# Mutating a minibinder against ganglioside GM2 activator

The target, ganglioside GM2 activator from Thoracicalcarea: MRTLAVLAVLVSLAAANTIQDCGLTPNAVFHDASVTPDPVIVPGPMTLKFQGDLTADWPADMMIMVEVIKEDPFDIEVPCLNGLGSCEVDMCAYITQYPEAFCPLFPPEVPCSCSLLAGHYQSDGFTLTLPDLGEGIDSVIAGGYHGNVTLYSKSAPETLLGCVRFDFQLEYVPPS

The starting binder, 76 residues long: LSPFELAVRAAEEKYKVHFDTEQERKLFYLAFAGGVKRVREENGTDLDDLELTEDEERRFDEFFEMVKDEVRRAAQ

Here is the predicted structure of the unmutated complex.
């Protein structure tokens, strides 16, 4: 009995990276979300896959709020550094500035624009590169992170239109 | 202020270092917290004990010198 309990605990600890819909936004549901590699490696690429189903149109004034918390040794908010970390960004500005990254997410029947029409959105591989901040910083930011991504209209910020929660492990791999 | 925040402020005063922006301070705080944890784990000392040994203090000083320039570059 104790051997099975130990194995169950070890399996639970090994399931580190998650991305989940918050269950709060019935008109925009995200699912089948994952991040690779697991653990995430700094410096280097991370790849996001997901599906999102919008049953209502989003307005053109959407904001993206990312909150990233480093857990260890205690909860510390990760700053916004060049669009990475705990950032608040204008969605329309990002779609306009980086159409090659964002337009492939749109359903083929929906024009790529600042107004996200109802439809099925998906990523088969959206890649971000975690920068090399220097050996000192990179070597000590390893560990657990959690947070959320919330999406809302600038004109009605009290009403969430999208929400995902995440947990991930970050690992530093020095050059060999 | 937490005991860790006090330790960061004490290091800034000891080494006469001032970060120009809030992002620099936040990034330094993040990196310094990780460095404290790493040094204490390597020495096997309790994370709950905030008194630094003389050896730990020397290792933190060396880490601080490396990281302060990295912080300034990264926050630009």
């Amino acid at each position: 009995m104790r051997t099975l309990a130990v194995l169950a605990v070890l399996v639970s600890l090994a399931a580190a990276n998650t991305i989940q819909d918050c269950g709060l936004t019935p008109n925009a549901v995200f699912h089948d979300a994952s991040v690779t590699p697991d653990p995430v490696i700094v410096p280097g690429p991370m790849t996001l896959k997901f599906q999102g189903d919008l049953t209502a149109d989003w307005p053109a004034d959407m904001m993206i709020m990312v909150e990233v918390i480093k857990e260890d040794p205690f909860d510390i908010e990760v700053p916004c550094l060049n669009g990475l970390g705990s950032c608040e960004v204008d969605m329309c500005a990002y779609i306009t500035q980086y159409p090659e990254a964002f337009c492939p997410l749109f359903p083929p029947e929906v024009p790529c624009s600042c107004s996200l029409l109802a439809g099925h959105y998906q990523s088969d591989g959206f890649t971000l590169t975690l920068p090399d901040l220097g050996e000192g910083i990179d070597s000590v930011i390893a560990g657990g992170y959690h947070g959320n991504v919330t999406l809302y209209s600038k004109s009605a910020p009290e009403t969430l239109l999208g929400c995902v929660r995440f947990d991930f492990q970050l690992e530093y791999v020095p050059p060999s | 202020l937490s005991p860790f925040e006090l330790a960061v402020r004490a290091a800034e005063e000891k080494y006469k270092v001032h970060f120009d922006t809030e992002q620099e301070r936040k990034l330094f705080y993040l990196a310094f917290a990780g460095g404290v944890k790493r040094v204490r784990e390597e020495n096997g000392t309790d994370l709950d004990d905030l008194e630094l040994t003389e050896d730990e203090e020397r290792r933190f000083d060396e880490f601080f010198e490396m990281v302060k320039d990295e912080v300034r570059r990264a926050a630009q």

The site spans two stretches of the target. One, from K70 to N82, is mostly loop and mixes charged K70 and D72 with nonpolar P73, F74, I76, V78, P79 and L81. The other, from L133 to I141, includes a short helix bearing G136, I137 and V140. The binder faces them with three helices.

All structures and binding outcomes here are computed, not measured. Each mutant is made from, and compared with, the best design so far, called the baseline.

## 1. Binder position 63

Assess whether F to R at position 63 damages binding to the target.

Result: It does; predicted binding suffers badly. The binder's F63 rests against target G136 and V140, whereas the arginine mutant has no reliable bound structure. A charged group probably suits this nonpolar patch poorly. F63 stays.

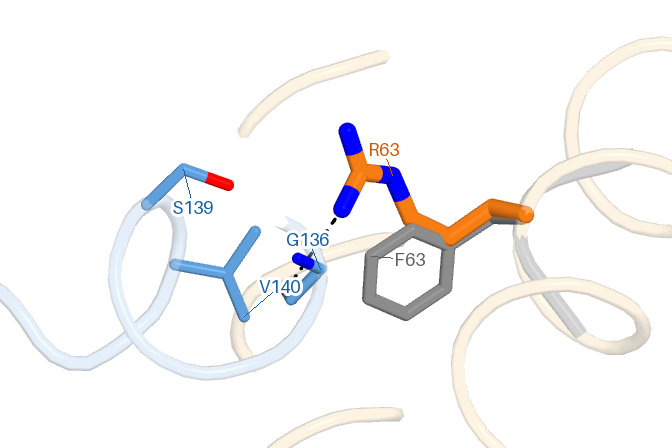
F to R at position 63, with the old side chain in gray, the new one in orange, and target G136, S139 and V140 in blue. In every panel, a dashed line is a polar contact in that particular model; the text follows the consensus of the predictions, so the two can differ.

## 2. Binder position 29

What happens to binding when the binder carries Y to Q at position 29?

Result: Binding probably stays level. Tyrosine lies against target F74 and I76, while glutamine only grazes I76. The ring's contacts seem dispensable, but with nothing gained, the baseline keeps Y29.

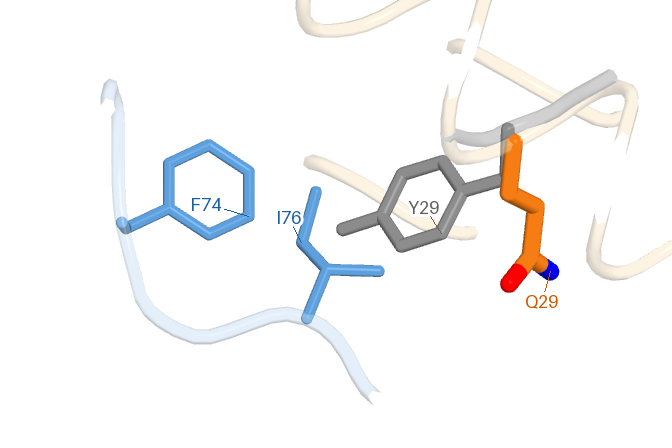
Y to Q at position 29, beside target F74 and I76.

## 3. Binder position 26

Predict the consequence of K to L at position 26 for target engagement.

Result: Probably much weaker engagement. K26, in the binder's second helix, leans on target P79, and the leucine mutant cannot be placed with confidence. Leucine might seem a natural partner for proline, so that contact alone does not explain the loss. K26 stays.

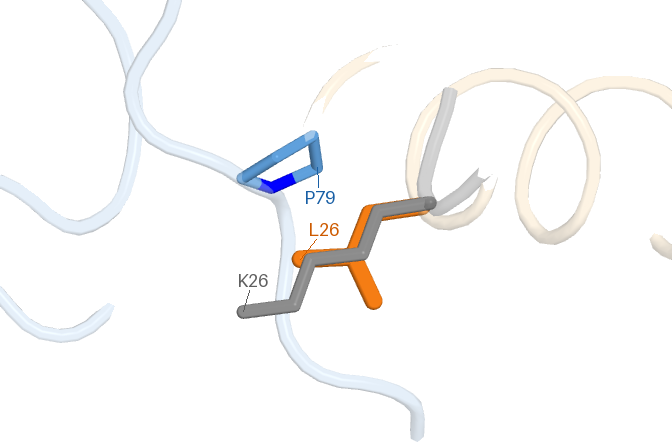
K to L at position 26, beside target P79.

## 4. Binder position 34

True or false: the mutant with G to S at position 34 would outperform the baseline in binding the target.

Result: True, it is predicted to outperform it. Glycine, in the second helix, scarcely reaches target V140. Serine sits against V140 and hydrogen-bonds to target K70, although binder L30 loses contact with target I141. A small hydroxyl side chain appears to fit between the two stretches of the site. This mutant becomes the baseline.

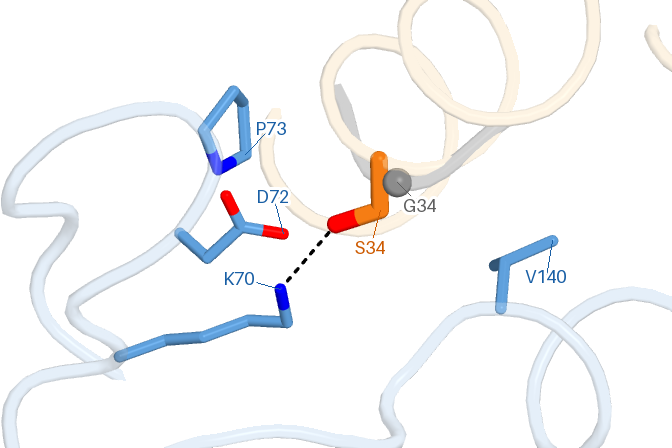
G to S at position 34, with target K70, D72, P73 and V140.

## 5. Binder position 63

What does F to K at position 63 do to the binder's affinity for the target?

Result: It sharply lowers predicted affinity. Lysine keeps the contact with target V140 but loses G136, while binder L30 regains target I141. Together with the arginine mutant, this suggests that the patch prefers a nonpolar ring to a flexible, positively charged chain. F63 stays.

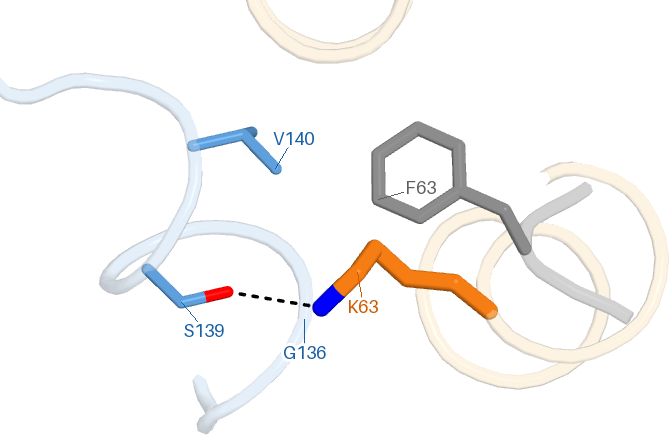
F to K at position 63, with target G136, S139 and V140.

## 6. Binder position 70

Rate E to N at position 70: helps, hurts, or neutral?

Result: It hurts predicted binding severely. Binder E70 touches target G134, G136 and I137 and hydrogen-bonds to the backbone of E135, G136 and I137. These residues begin a helix, where exposed NH groups welcome a negative charge. Shorter, neutral asparagine probably cannot reproduce this cap, and no dependable complex emerges. E70 stays.

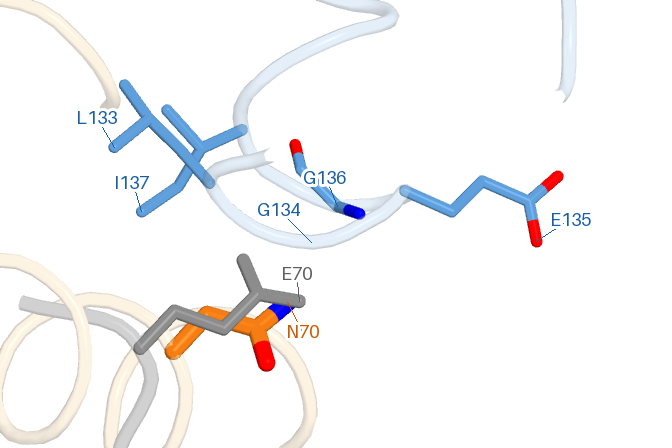
E to N at position 70, beside target L133 through I137.

## 7. Binder position 27

Assess whether L to M at position 27 damages binding to the target.

Result: It does; modelled binding suffers. Both side chains touch target P79, L81 and I137. Elsewhere, binder Q23 loses its hydrogen bond to the target C80 backbone, and the binder's A74 backbone gains one to target N82. The contacts give no clear cause, though branched leucine may fit more snugly than flexible methionine. L27 stays.

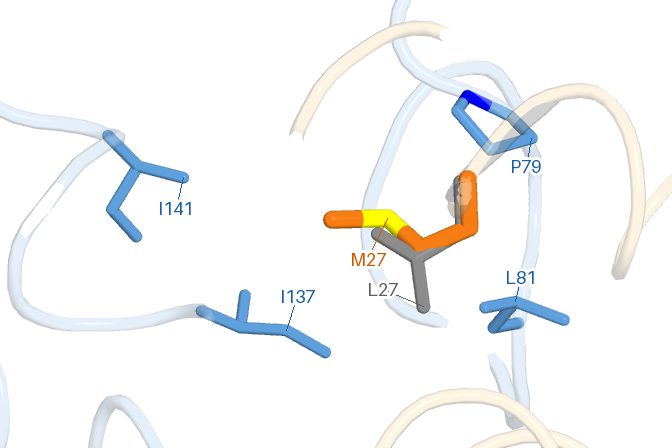
L to M at position 27, with target P79, L81, I137 and I141.

## 8. Binder position 70

What happens to binding when the binder carries E to Y at position 70?

Result: Binding probably deteriorates greatly. The mutant yields no trustworthy bound arrangement. A bulky, uncharged ring is presumably a poor substitute for the carboxylate capping the target helix. E70 stays.

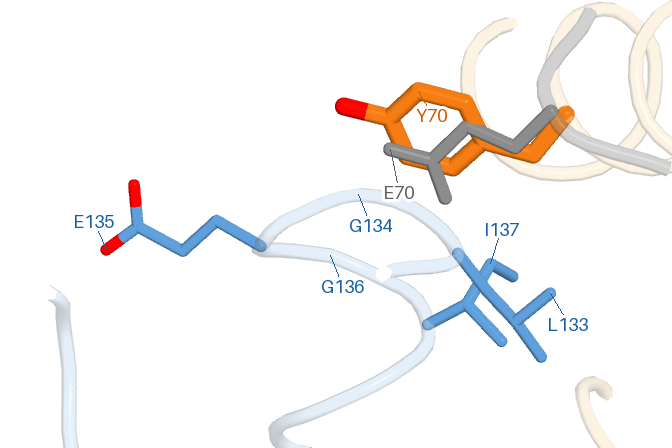
E to Y at position 70, beside target L133 through I137.

## 9. Binder positions 4 and 12

Predict the consequence for target engagement of F to L at position 4 together with E to A at position 12.

Result: Probably stronger engagement. In this baseline, binder F4 has no stable target contact. Leucine settles against target F74, as does binder V8 in the same first helix. Position 12 makes no lasting contact before or after. Binder L30 gains target I141, while binder L27 and F63 lose target P79 and G136, respectively.

Better packing around F74 is plausible, but so is alanine's preference for helices, and neither mutation is tested alone. Both enter the baseline.

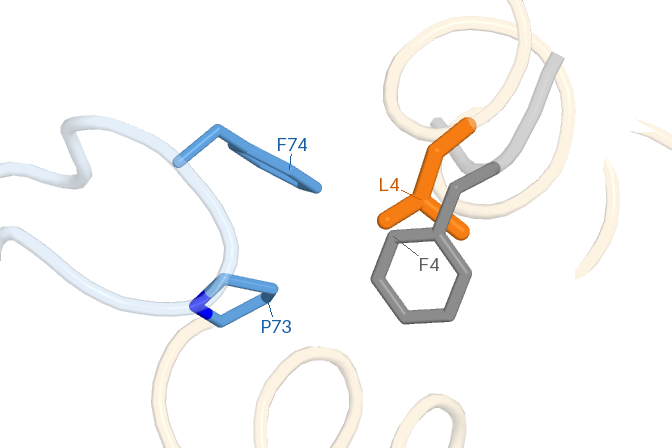
F to L at position 4, beside target P73 and F74.

## 10. Binder position 23

True or false: the mutant with Q to L at position 23 would outperform the baseline in binding the target.

Result: False, the two are expected to roughly tie. Glutamine brushes target P79 and C80, whereas leucine nestles against P79 and L81. Added nonpolar contact does not guarantee a gain. Q23 stays.

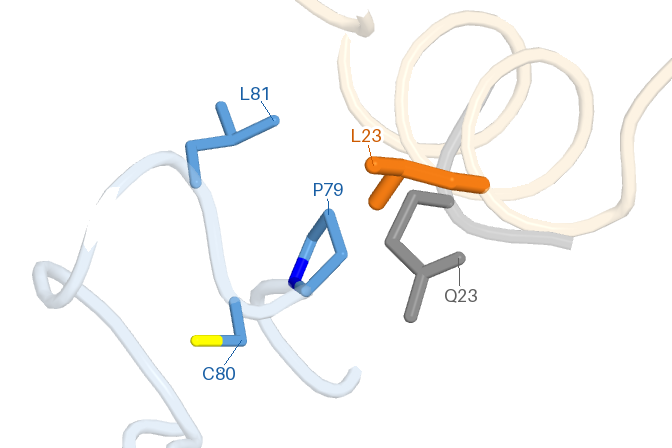
Q to L at position 23, with target P79, C80 and L81.

## 11. Binder position 35

What does G to S at position 35 do to the binder's affinity for the target?

Result: It raises predicted affinity. Glycine grazes target V140 and serine makes no persistent target contact, so the effect looks indirect. Binder S34 and R38 gain hydrogen bonds to the backbones of target V140 and S139, respectively. Binder V71 meets target I137, while binder L30 loses target I141. Replacing flexible glycine may steady the second helix and position its neighbours. S35 joins the baseline.

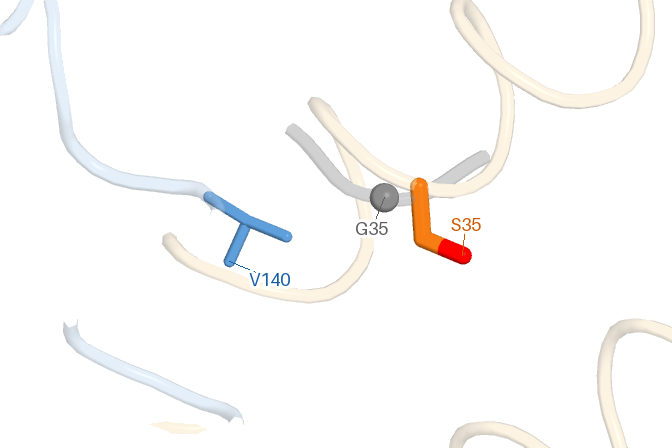
G to S at position 35, with target V140.

## 12. Binder position 27

Rate L to G at position 27: helps, hurts, or neutral?

Result: It hurts computed binding greatly. Leucine spans target L81 and I137, while glycine merely skims P79. Binder V71 also loses target I137, and the binder's Q76 backbone loses its hydrogen bond to target N82. Removing the side chain probably leaves a gap between nonpolar surfaces and may loosen the helix. L27 stays.

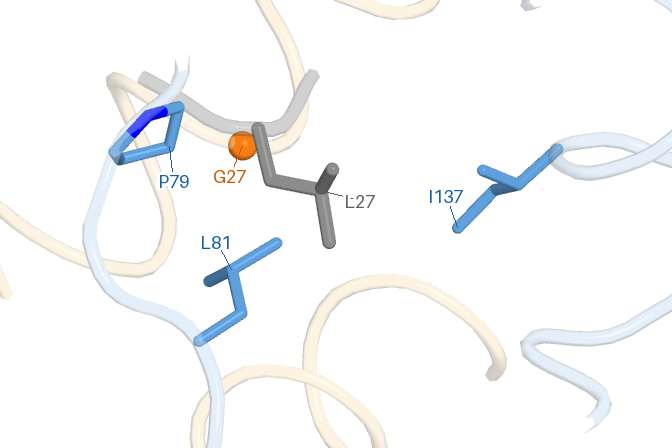
L to G at position 27, with target P79, L81 and I137.

## 13. Binder positions 37 and 70

Assess whether K to V at position 37 together with E to T at position 70 damages binding to the target.

Result: It doesn't; predicted binding is about the same. Valine keeps target P73 but gives up lysine's salt bridge to D72. Threonine loses the helix-capping hydrogen bonds and rests against target L133 and I137. Binder A31 gains contact with I137 as binder L27 and V71 lose it, and binder Q76 lets go of target N82.

New nonpolar contacts may offset the lost polar ones, though the two mutations' effects cannot be separated. Glutamate is evidently not the only workable residue at 70. The baseline keeps K37 and E70.

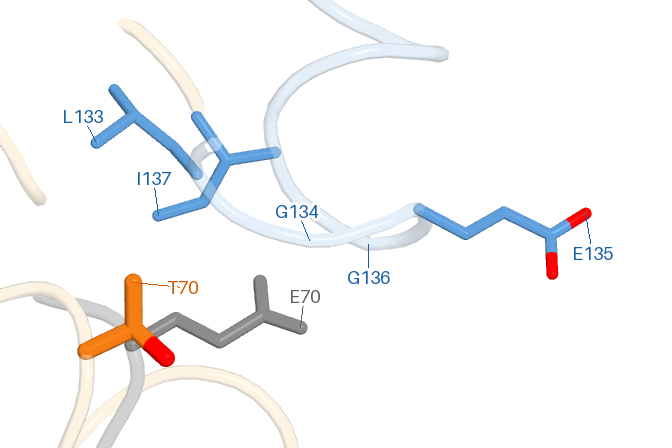
E to T at position 70, beside target L133 through I137.

## 14. Binder position 34

What happens to binding when the binder carries S to E at position 34?

Result: Binding probably deteriorates sharply. Serine hydrogen-bonds to target K70 and the V140 backbone, while the glutamate mutant finds no convincing placement. Glutamate could in principle pair with K70, but it is probably too large for a space that accepts glycine and serine. S34 stays.

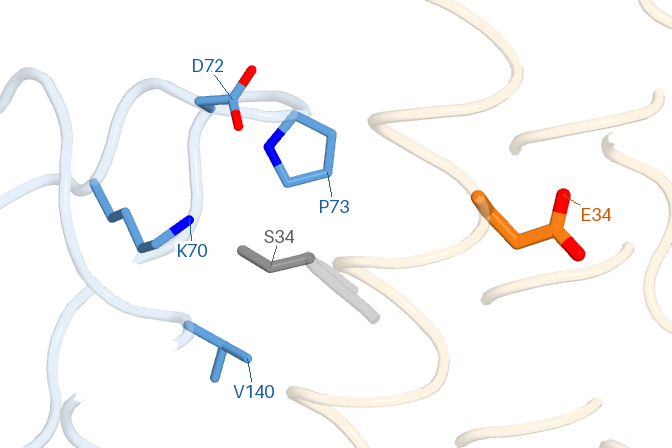
S to E at position 34, laid onto the earlier design's pose, with target K70, D72, P73 and V140.

## 15. Binder position 26

Predict the consequence of K to Y at position 26 for target engagement.

Result: Probably far weaker engagement. Tyrosine reaches target V78 and L81 as well as P79, but the binder shifts. Its Q23 gains target L81, and its L30 and A31 gain target V140. Meanwhile its L27 loses L81, and L30 loses target I76 and V78. The new contacts seem to displace better ones. Since leucine also fares badly, lysine's charge or slender shape may matter. K26 stays.

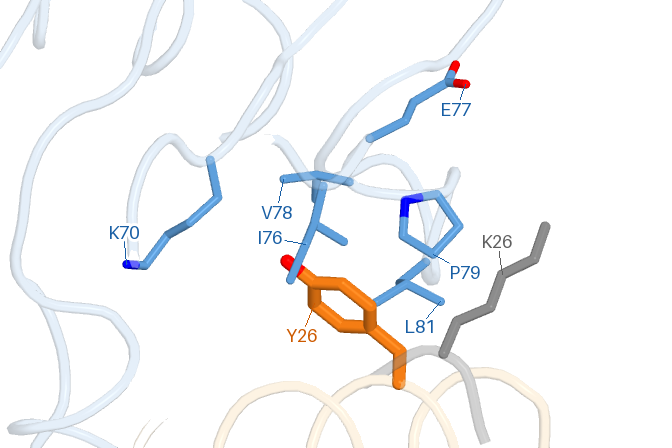
K to Y at position 26, with target K70, I76, E77, V78, P79 and L81.

## The best design

The best design is mutant 11, which carries F to L at position 4, E to A at position 12, and G to S at positions 34 and 35. It is predicted to bind far better than the starting binder, with a confidently modelled interface.

Its sequence: LSPLELAVRAAAEKYKVHFDTEQERKLFYLAFASSVKRVREENGTDLDDLELTEDEERRFDEFFEMVKDEVRRAAQ

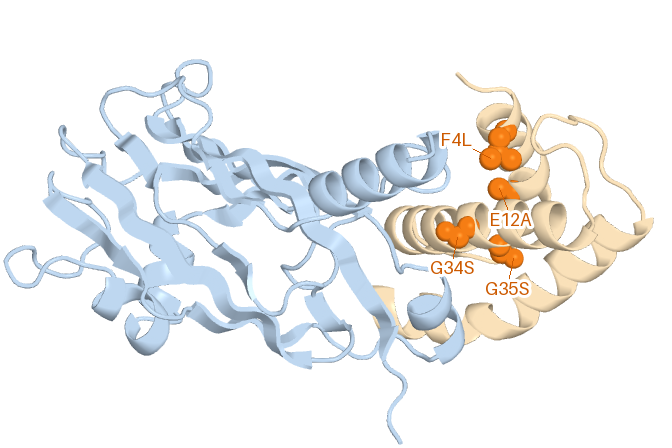
The whole final complex, with the target in pale blue, the binder in pale orange, and side chains that differ from the start as orange spheres.

## What this target wants

In the binder's second helix, the predictions favor leucine at 27 to span target L81 and I137, lysine at 26 beside target P79, and a small hydrogen-bonding serine at 34 between target K70 and V140. Serine is also preferred to glycine at 35, apparently as indirect support.

In the third helix, they favor phenylalanine at 63 against target V140 and glutamate at 70 to cap the target helix, although threonine at 70 is tolerated alongside valine at 37. In the first helix, leucine at 4, against target F74, and alanine at 12 are favored as a pair. Binder positions 23 and 29 show some latitude.

The predictions argue against positive charge at 63, leucine or tyrosine at 26, methionine and especially glycine at 27, glutamate at 34, and asparagine or tyrosine at 70.